# Mutating a minibinder against Spiroplasmavirus-related protein

Target, Spiroplasmavirus-related protein from Spiroplasma: MGFFSKVVYKFHRTKHKRNKKYYLLKNRKTLTVNSIPQDINIHVIKNFREKFTSLIQPNDITMKDGYLLRKVRGFNSFGIFYQLDVIFCNKNFEVIQTIQNFGPQKISHYFPQCYFVYCLAPGMINFLNIKPNDILRII

Starting binder: DKELTDMQIEFNIKAVKIFVKDGEEKLLEKVLEKFLKYSAPEWTNESLRKYLEELEKVRKKTDKEWAIKILEKYKKKIEEVIKKKEKE

Folding the sequences together gives this model.
């Protein structure tokens, strides 16, 4: 993946649909995989309390919902008693590691380059074919 | 693993402290009820007693009657789990 591809992508988003940028900001919680929107609402977790109320307290996670933690280099499922698909991304939104069926009450390895962690329903990594170097963003 | 269990205790007690401080009665009950339902049956009595020590520290530091009642309620329930396991 070269520099030209990233530049063309950004240029395409901003130039061809001025009002699309504003519209996408109104829907900024939708997961995209390599710029392709998915039918998944991403809930941004900003602190410990939000993690508890959105991931830990509930008894399951649906296929239509996902969660994003920012400024983290790992993930723990303490207090969670269901399985998750977990995706680790760097500051450039690139997938560096995936873990399918991350179990309850565990802590992941430390990933020095990680900055974003996505939690999806089990099986969603395979269903969406999410692999290292894919770009995950929210709109 | 003793190290992993210590981390789980620390995480749980952090939630307990926040919910007591912020007046979150329902969330406090939920974190304690989930511990009782999903963690307590699987933990050793040594680990359960360690958790109870940390809960007692929280109980002693708050003067909020609602929180004290909830913490004492679940302390007793966890003590019952310990007693049941000792008889087995």
């Amino acid at each position: 993946m070269g520099f030209f591809s990233k530049v063309v992508y950004k240029f395409h988003r901003t130039k061809h649909k001025r009002n699309k940028k504003y519209y996408l900001l109104k829907n900024r919680k939708t997961l995209t995989v390599n710029s392709i929107p998915q039918d998944i609402n991403i809930h941004v977790i900003k602190n410990f309390r939000e993690k508890f109320t959105s991931l830990i307290q509930p008894n399951d996670i649906t296929m239509k919902d996902g969660y994003l933690l920012r400024k983290v280099r790992g993930f723990n499922s303490f207090g969670i008693f269901y399985q998750l698909d977990v995706i680790f991304c760097n500051k450039n939104f690139e997938v560096i590691q995936t873990i399918q069926n991350f179990g309850p009450q565990k802590i992941s390895h430390y990933f020095p380059q990680c900055y974003f962690v996505y939690c999806l329903a089990p099986g969603m990594i395979n269903f969406l074919n999410i692999k290292p170097n894919d770009i995950l963003r929210i709109i | 693993d003793k190290e992993l269990t210590d981390m789980q205790i620390e995480f749980n007690i952090k939630a307990v402290k926040i919910f007591v401080k912020d007046g979150e009665e329902k969330l406090l009950e939920k974190v304690l009820e989930k511990f009782l339902k999903y963690s307590a049956p699987e933990w050793t009595n040594e680990s359960l007693r360690k958790y109870l020590e940390e809960l007692e520290k929280v109980r002693k530091k708050t003067d909020k009657e609602w929180a004290i009642k909830i913490l004492e309620k679940y302390k007793k329930k966890i003590e019952e789990v310990i007693k049941k396991k000792e008889k087995e």

Every structure and binding effect here comes from prediction rather than measurement.

## Lys14Gln, Ala15Ser, Phe19Tyr, Lys34Met

Would the binder fare better or worse with glutamine in place of its Lys14, serine in place of Ala15, tyrosine in place of Phe19 and methionine in place of Lys34? Far worse, by prediction, so the starting binder remains the parent sequence.

In the parent, the first three positions cover the target's Phe48 and Phe52. Binder Lys34 hydrogen-bonds to target Asn59 and the backbone of Ile56, Gln57 and Pro58, bonds that methionine's side chain cannot donate. The variant cannot be placed reliably, so blame stays uncertain.

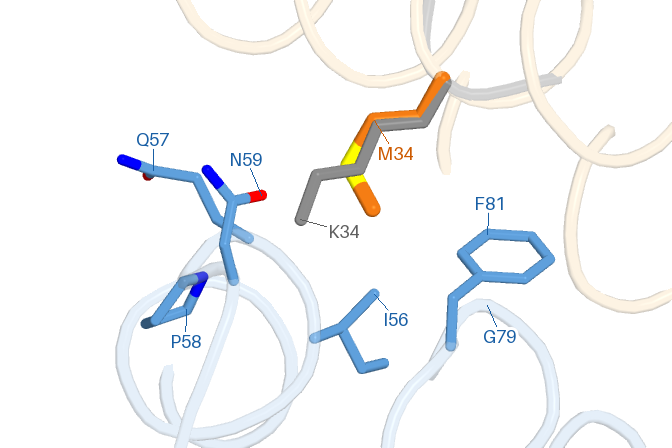
Lys34Met on the parent's pose, with the old side chain gray, the new one orange, and target residues including Ile56 to Asn59 blue. Each close-up shows one of several predicted models, with close polar atoms joined by dashes; the discussion ignores those that don't recur across predictions.

## Lys14Phe, Ala15Asp, Val31Phe

Phenylalanine in place of both Lys14 and Val31, with aspartate in place of Ala15, would impair recognition. True? True, predicted recognition falls sharply.

No convincing complex emerges. The parent's small Ala15 nestles against target Phe48 and Phe52, and its Val31 also meets Phe52. Burying a charge or adding bulk there plausibly spoils the fit.

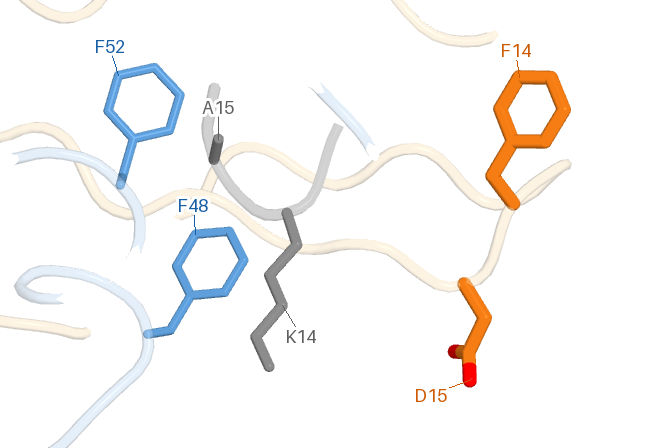
Lys14Phe and Ala15Asp, overlaid beside target Phe48 and Phe52.

## Lys26Tyr

Does the binder bind better with tyrosine in place of Lys26? Yes, predicted binding improves, and this variant becomes the parent sequence.

The lysine has no lasting target contact, and the tyrosine only grazes target Gln57. Elsewhere, binder Gln8 gains a hydrogen bond to target Gln105. These small changes do not clearly explain the gain.

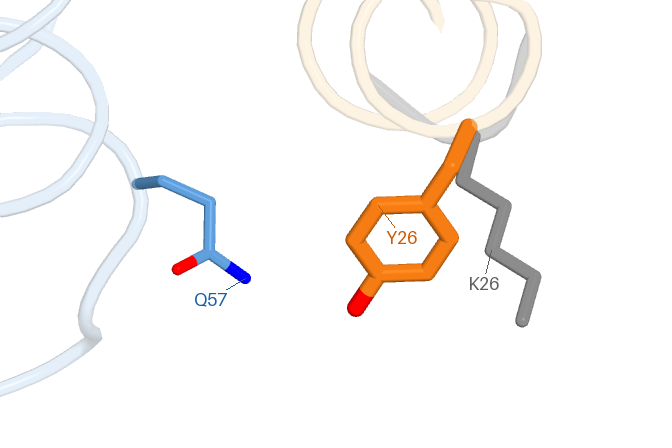
Lys26Tyr beside target Gln57.

## Phe11Tyr, Glu24Asp, Ser39Ala

Can we order tyrosine in place of Phe11, aspartate in place of Glu24 and alanine in place of Ser39 without losing binding? Yes, binding is expected to improve, and all three carry forward.

Tyr11 keeps a ring against target Phe48 and Phe78, trades Ile56 for Asn76, and adds a hydrogen bond to target Lys51, presumably through its hydroxyl. Asp24 preserves the salt bridge to target Arg49, while Ala39 settles against target Phe81, which the more polar serine only brushes. Binder Gln8 loses its extra bond. No single mutation can claim the credit.

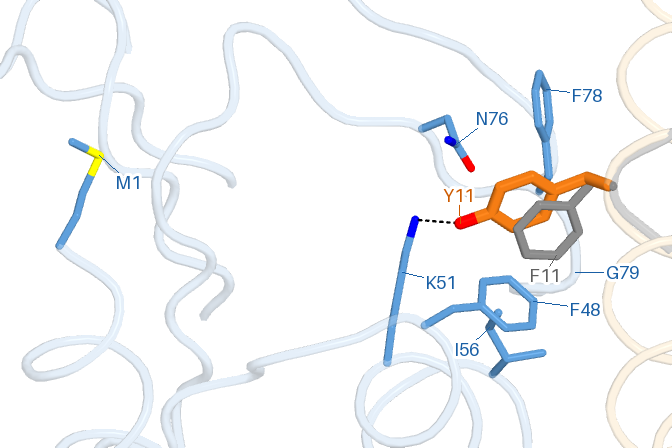
Phe11Tyr among target Phe48, Lys51, Asn76 and Phe78.

## Gln8Tyr, Lys14Val, Tyr38Lys

Suppose we are considering tyrosine in place of Gln8, valine in place of Lys14 and lysine in place of Tyr38. Better or worse than the parent sequence? Much worse, as modelled.

In the parent, Gln8 bonds to the backbone of target Gln105, Lys14 lies against target Phe48, and Tyr38 meets target Phe81. Losing that last aromatic pairing may hurt, but there is no dependable pose to check.

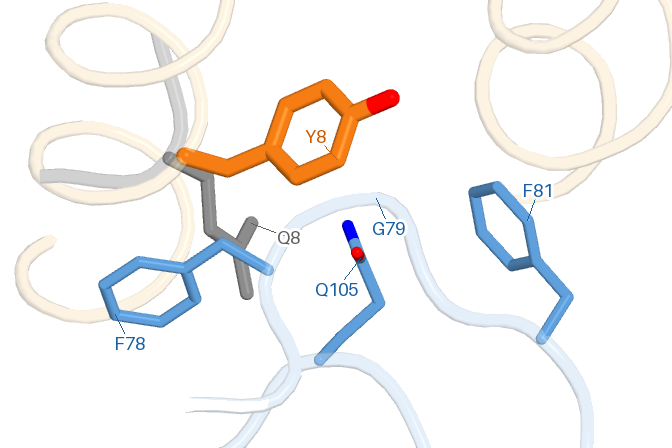
Gln8Tyr, overlaid near target Phe78 and Gln105.

## Gln8Ser, Asp22Val, Lys30Gln

Do serine in place of Gln8, valine in place of Asp22 and glutamine in place of Lys30 damage binding? They do; computed binding suffers badly.

The variant's placement is unresolved. Valine cannot keep Asp22's salt bridge to target Arg49, serine may fall short of target Gln105, and Lys30's contact with target Gln57 may change.

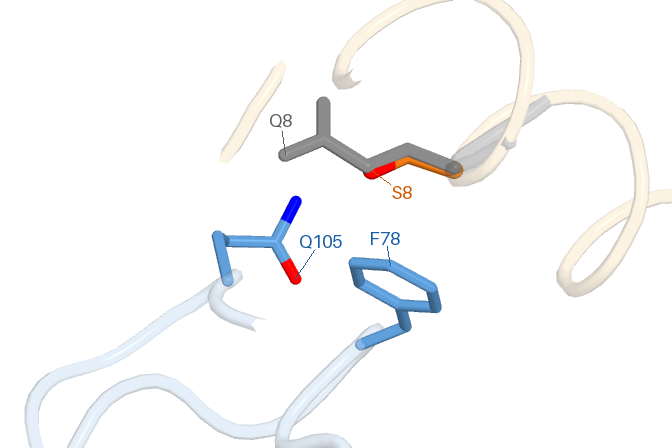
Gln8Ser, overlaid near target Phe78 and Gln105.

## Leu4Ser, Lys14Ile, Ile18Trp, Phe19Leu

Would binding be better or worse with serine in place of Leu4, isoleucine in place of Lys14, tryptophan in place of Ile18 and leucine in place of Phe19? Far worse, the prediction suggests.

The parent's residues cover target Phe78, Phe48, Arg49 and Phe52. Serine offers Phe78 little nonpolar surface, and tryptophan may crowd Phe48, though no trustworthy structure confirms either idea.

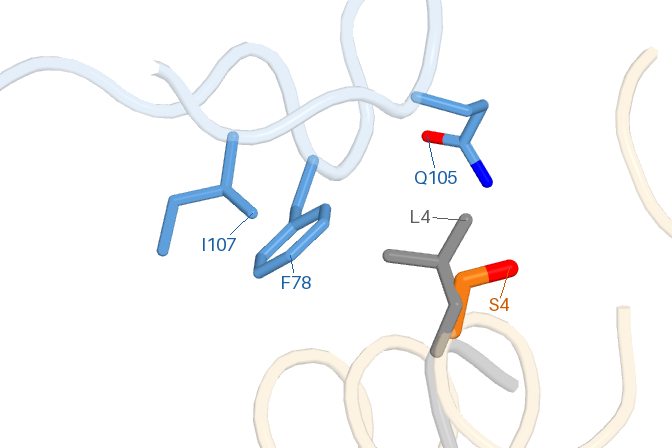
Leu4Ser, overlaid near target Phe78, Gln105 and Ile107.

## Tyr11Lys, Phe19Met, Asp22Thr

Lysine in place of Tyr11, methionine in place of Phe19 and threonine in place of Asp22 would impair recognition. True? True, and the predicted loss is large.

Two rings that meet the target's phenylalanines disappear, along with a salt bridge to its Arg49. The new lysine might also repel target Lys51, but the variant finds no clear docking position.

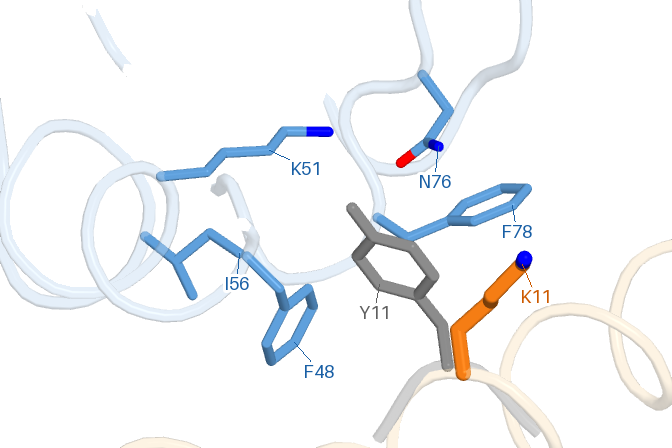
Tyr11Lys, overlaid among target Phe48, Lys51 and Phe78.

## Lys14His, Phe19Ile, Asp22Gln

Does binding improve with histidine in place of Lys14, isoleucine in place of Phe19 and glutamine in place of Asp22? No, it is predicted to be much worse.

All three parent residues face the target helix bearing Phe48, Arg49 and Phe52. Removing a ring and a negative charge there could loosen the grip, although the new contacts are unknown.

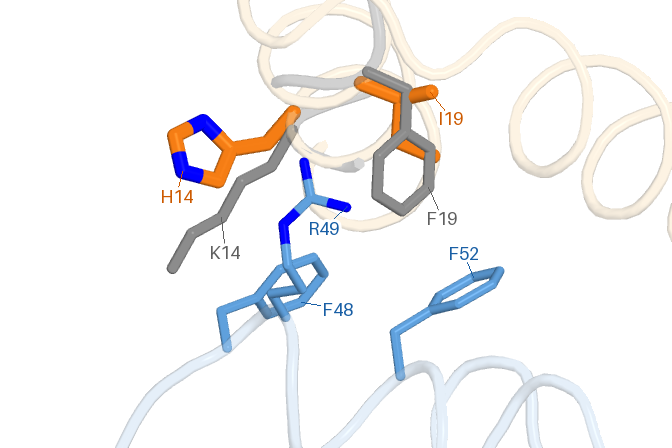
Phe19Ile and Lys14His, overlaid beside target Phe48, Arg49 and Phe52.

## Glu10Asp, Leu36Val, Glu88Gln

Can we safely order aspartate in place of Glu10, valine in place of Leu36 and glutamine in place of Glu88? Yes, predicted binding holds about steady.

These conservative mutations sit at positions with no persistent target contact before or after, which probably explains the tolerance. The parent sequence stays unchanged.

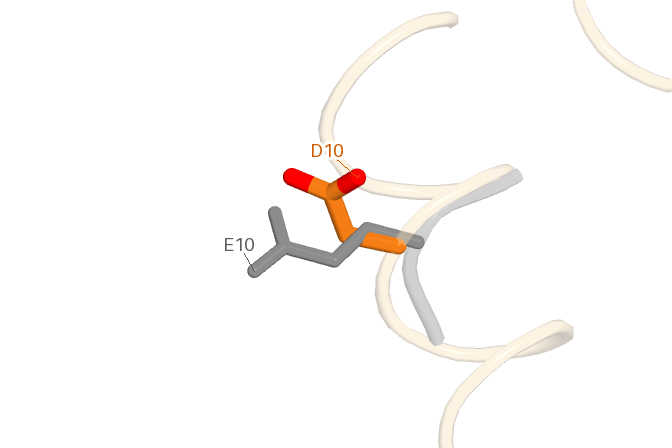
Glu10Asp, with no target residue near enough to draw.

## Gln8Asp, Leu27Tyr, Lys34Glu, Ala39Val

Say we are weighing aspartate in place of Gln8, tyrosine in place of Leu27, glutamate in place of Lys34 and valine in place of Ala39. Better or worse? Worse; modelled binding drops steeply.

Glutamate would offer a negative charge to the target backbone oxygens that accept Lys34's hydrogen bonds. Larger residues at 27 and 39 might also crowd target Phe52 and Phe81. Without a credible complex, both explanations remain inferences.

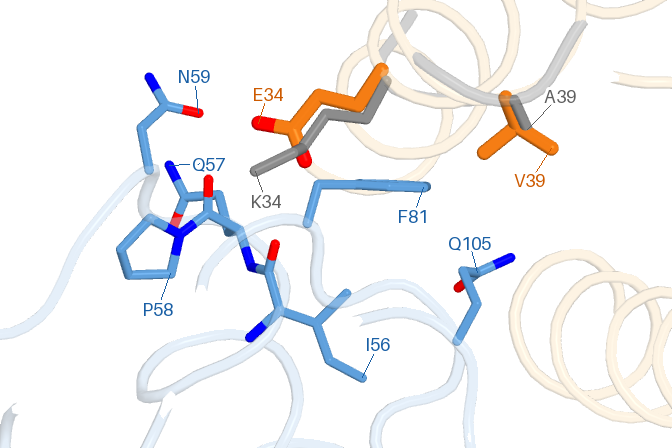
Lys34Glu and Ala39Val, overlaid near target Ile56 to Asn59 and Phe81.

## Gln8Arg, Lys30Gly, Lys34Ile

Is binding damaged by arginine in place of Gln8, glycine in place of Lys30 and isoleucine in place of Lys34? It is, severely, in the prediction.

Arg8 preserves glutamine's contacts. Gly30 lets go of target Gln57, and Ile34 still touches target Phe81 but loses the hydrogen bonds to Ile56 through Asn59. Binder Leu27 also leaves target Phe52, so the likely trouble lies along the binder's second helix.

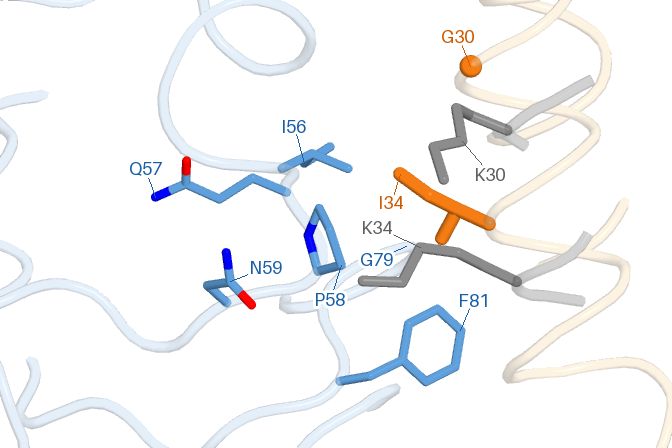
Lys34Ile and Lys30Gly beside target Ile56 to Asn59 and Phe81.

## Phe35Gln

Would the binder do better or worse with glutamine in place of Phe35? Far worse, according to the prediction.

Phe35 has no steady contact with the target. Gln35 reaches target Phe81, but the binder shifts. Despite some new contacts, its Tyr11 loses target Lys51 and Asn76, and its Ala15 leaves target Phe48. In this parent sequence, the ring may help position the binder's helices.

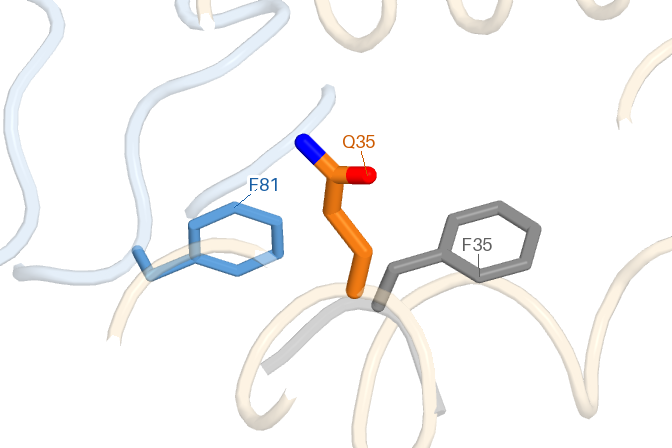
Phe35Gln near target Phe81, with the old binder laid onto the new pose.

## Lys14Gly, Ile18Phe, Glu42Gln, Thr44Pro

Glycine in place of Lys14, phenylalanine in place of Ile18, glutamine in place of Glu42 and proline in place of Thr44 would impair recognition. True? True, computed recognition is greatly impaired.

The binder moves, and its positions 14 and 18 both leave target Phe48, with the new ring meeting Phe52 instead. Positions 42 and 44 stay off the interface. Uncovering Phe48 may be costly, and glycine may weaken the first helix.

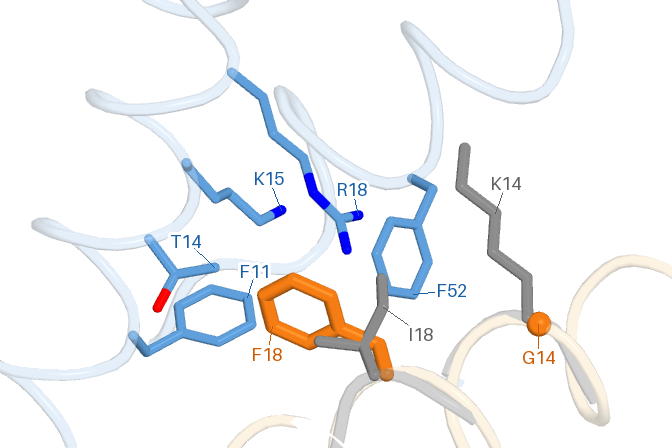
Ile18Phe and Lys14Gly near target Phe11, Thr14, Lys15, Arg18 and Phe52, with the old binder laid onto the new pose.

## Leu4Met, Phe19Leu, Lys34Phe

Is binding better with methionine in place of Leu4, leucine in place of Phe19 and phenylalanine in place of Lys34? No, it is expected to be far worse.

Methionine might still suit target Phe78, but leucine offers target Phe52 no ring, and phenylalanine cannot reproduce Lys34's hydrogen bonds. The modelled arrangement is too uncertain to say more.

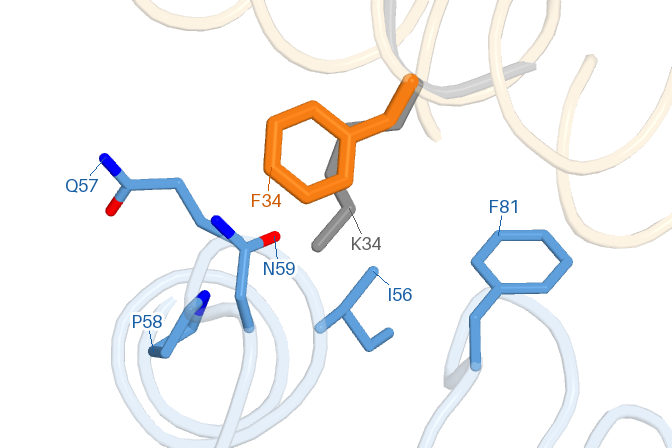
Lys34Phe, overlaid beside target Ile56 to Asn59 and Phe81.

## Asn12Ile, Lys30Leu, Phe35Gln, Leu71Ile

Can we order isoleucine in place of both Asn12 and Leu71, leucine in place of Lys30 and glutamine in place of Phe35 without losing binding? Yes, predicted binding improves greatly, and all four enter the parent sequence.

Leu30 keeps lysine's contact with target Gln57 and adds nonpolar packing against Phe52. Ile12 now skims target Gly79, Gln35 lightly touches target Gly79, Phe81 and Gln105, and position 71 stays out of contact. Binder Gln8 regains its extra bond to Gln105. Since Gln35 alone is predicted to harm binding, its companions apparently offset or alter its effect. Leu30 is a plausible contributor, but is not tested separately.

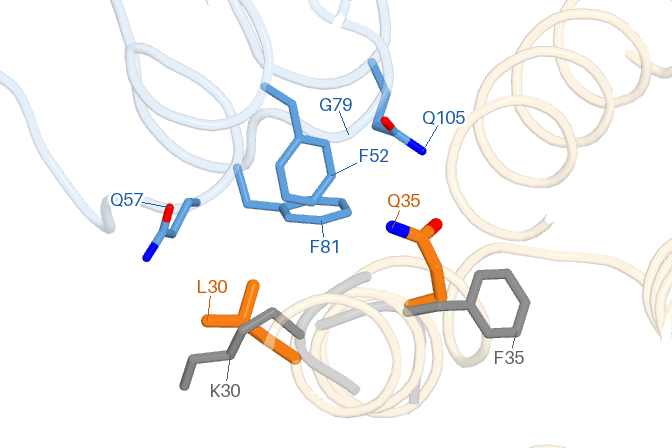
Lys30Leu and Phe35Gln among target Phe52, Gln57, Gly79, Phe81 and Gln105.

## Tyr11Ser, Leu30Ile, Tyr38Phe

Imagine ordering serine in place of Tyr11, isoleucine in place of Leu30 and phenylalanine in place of Tyr38. Better or worse than the parent sequence? Worse; predicted binding plunges.

Ile30 and Phe38 retain their predecessors' contacts. Ser11, however, keeps only target Phe78, losing Phe48, Asn76 and the bond to Lys51. Binder Gln8, Lys14 and Ala15 also lose contacts. The missing tyrosine at 11 is the likeliest cause.

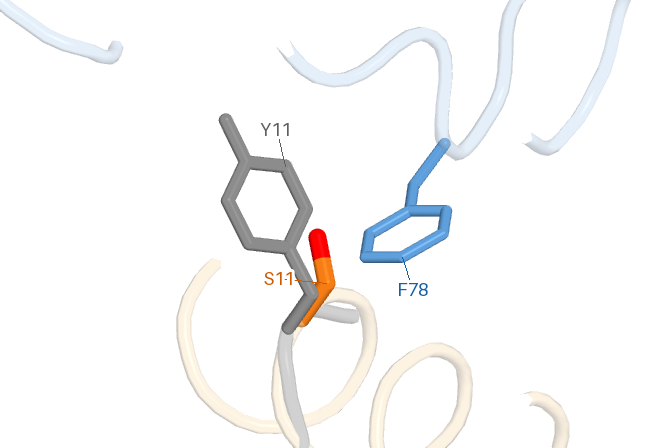
Tyr11Ser near target Phe78, with the old binder laid onto the new pose.

## What the target wants from a binder

The best design, predicted to bind far better than the start, carries Tyr11, Ile12, Asp24, Tyr26, Leu30, Gln35, Ala39 and Ile71.

Its sequence: DKELTDMQIEYIIKAVKIFVKDGDEYLLELVLEKQLKYAAPEWTNESLRKYLEELEKVRKKTDKEWAIKIIEKYKKKIEEVIKKKEKE

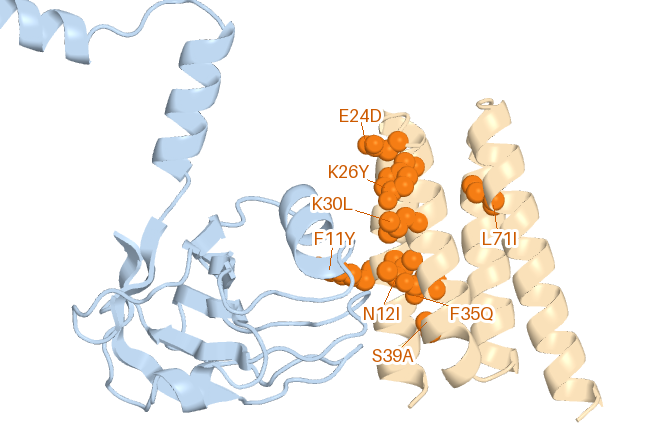
The final complex, target pale blue and binder pale orange, with side chains that differ from the start as orange spheres.

The predictions favor covering the target's Phe48, Phe52, Phe78 and Phe81 with well-fitted nonpolar surface. The binder supplies rings at 11, 19 and 38, aliphatic side chains at 4, 7, 18, 30 and 31, small alanines at 15 and 39, and the long side chain of Lys14.

Around that patch they favor polar partners: binder Tyr11 for target Lys51, Gln8 for target Gln105, acids at 22 and 24 for target Arg49, and Lys34 for the target's Ile56 to Asn59.

They disfavor variants that replace binder Lys14, Phe19, Asp22 or Lys34, remove the ring at 11, or make position 15 polar. Those warnings all come from combined mutations, and as Gln35 suggests, a mutation's worth can depend on its company.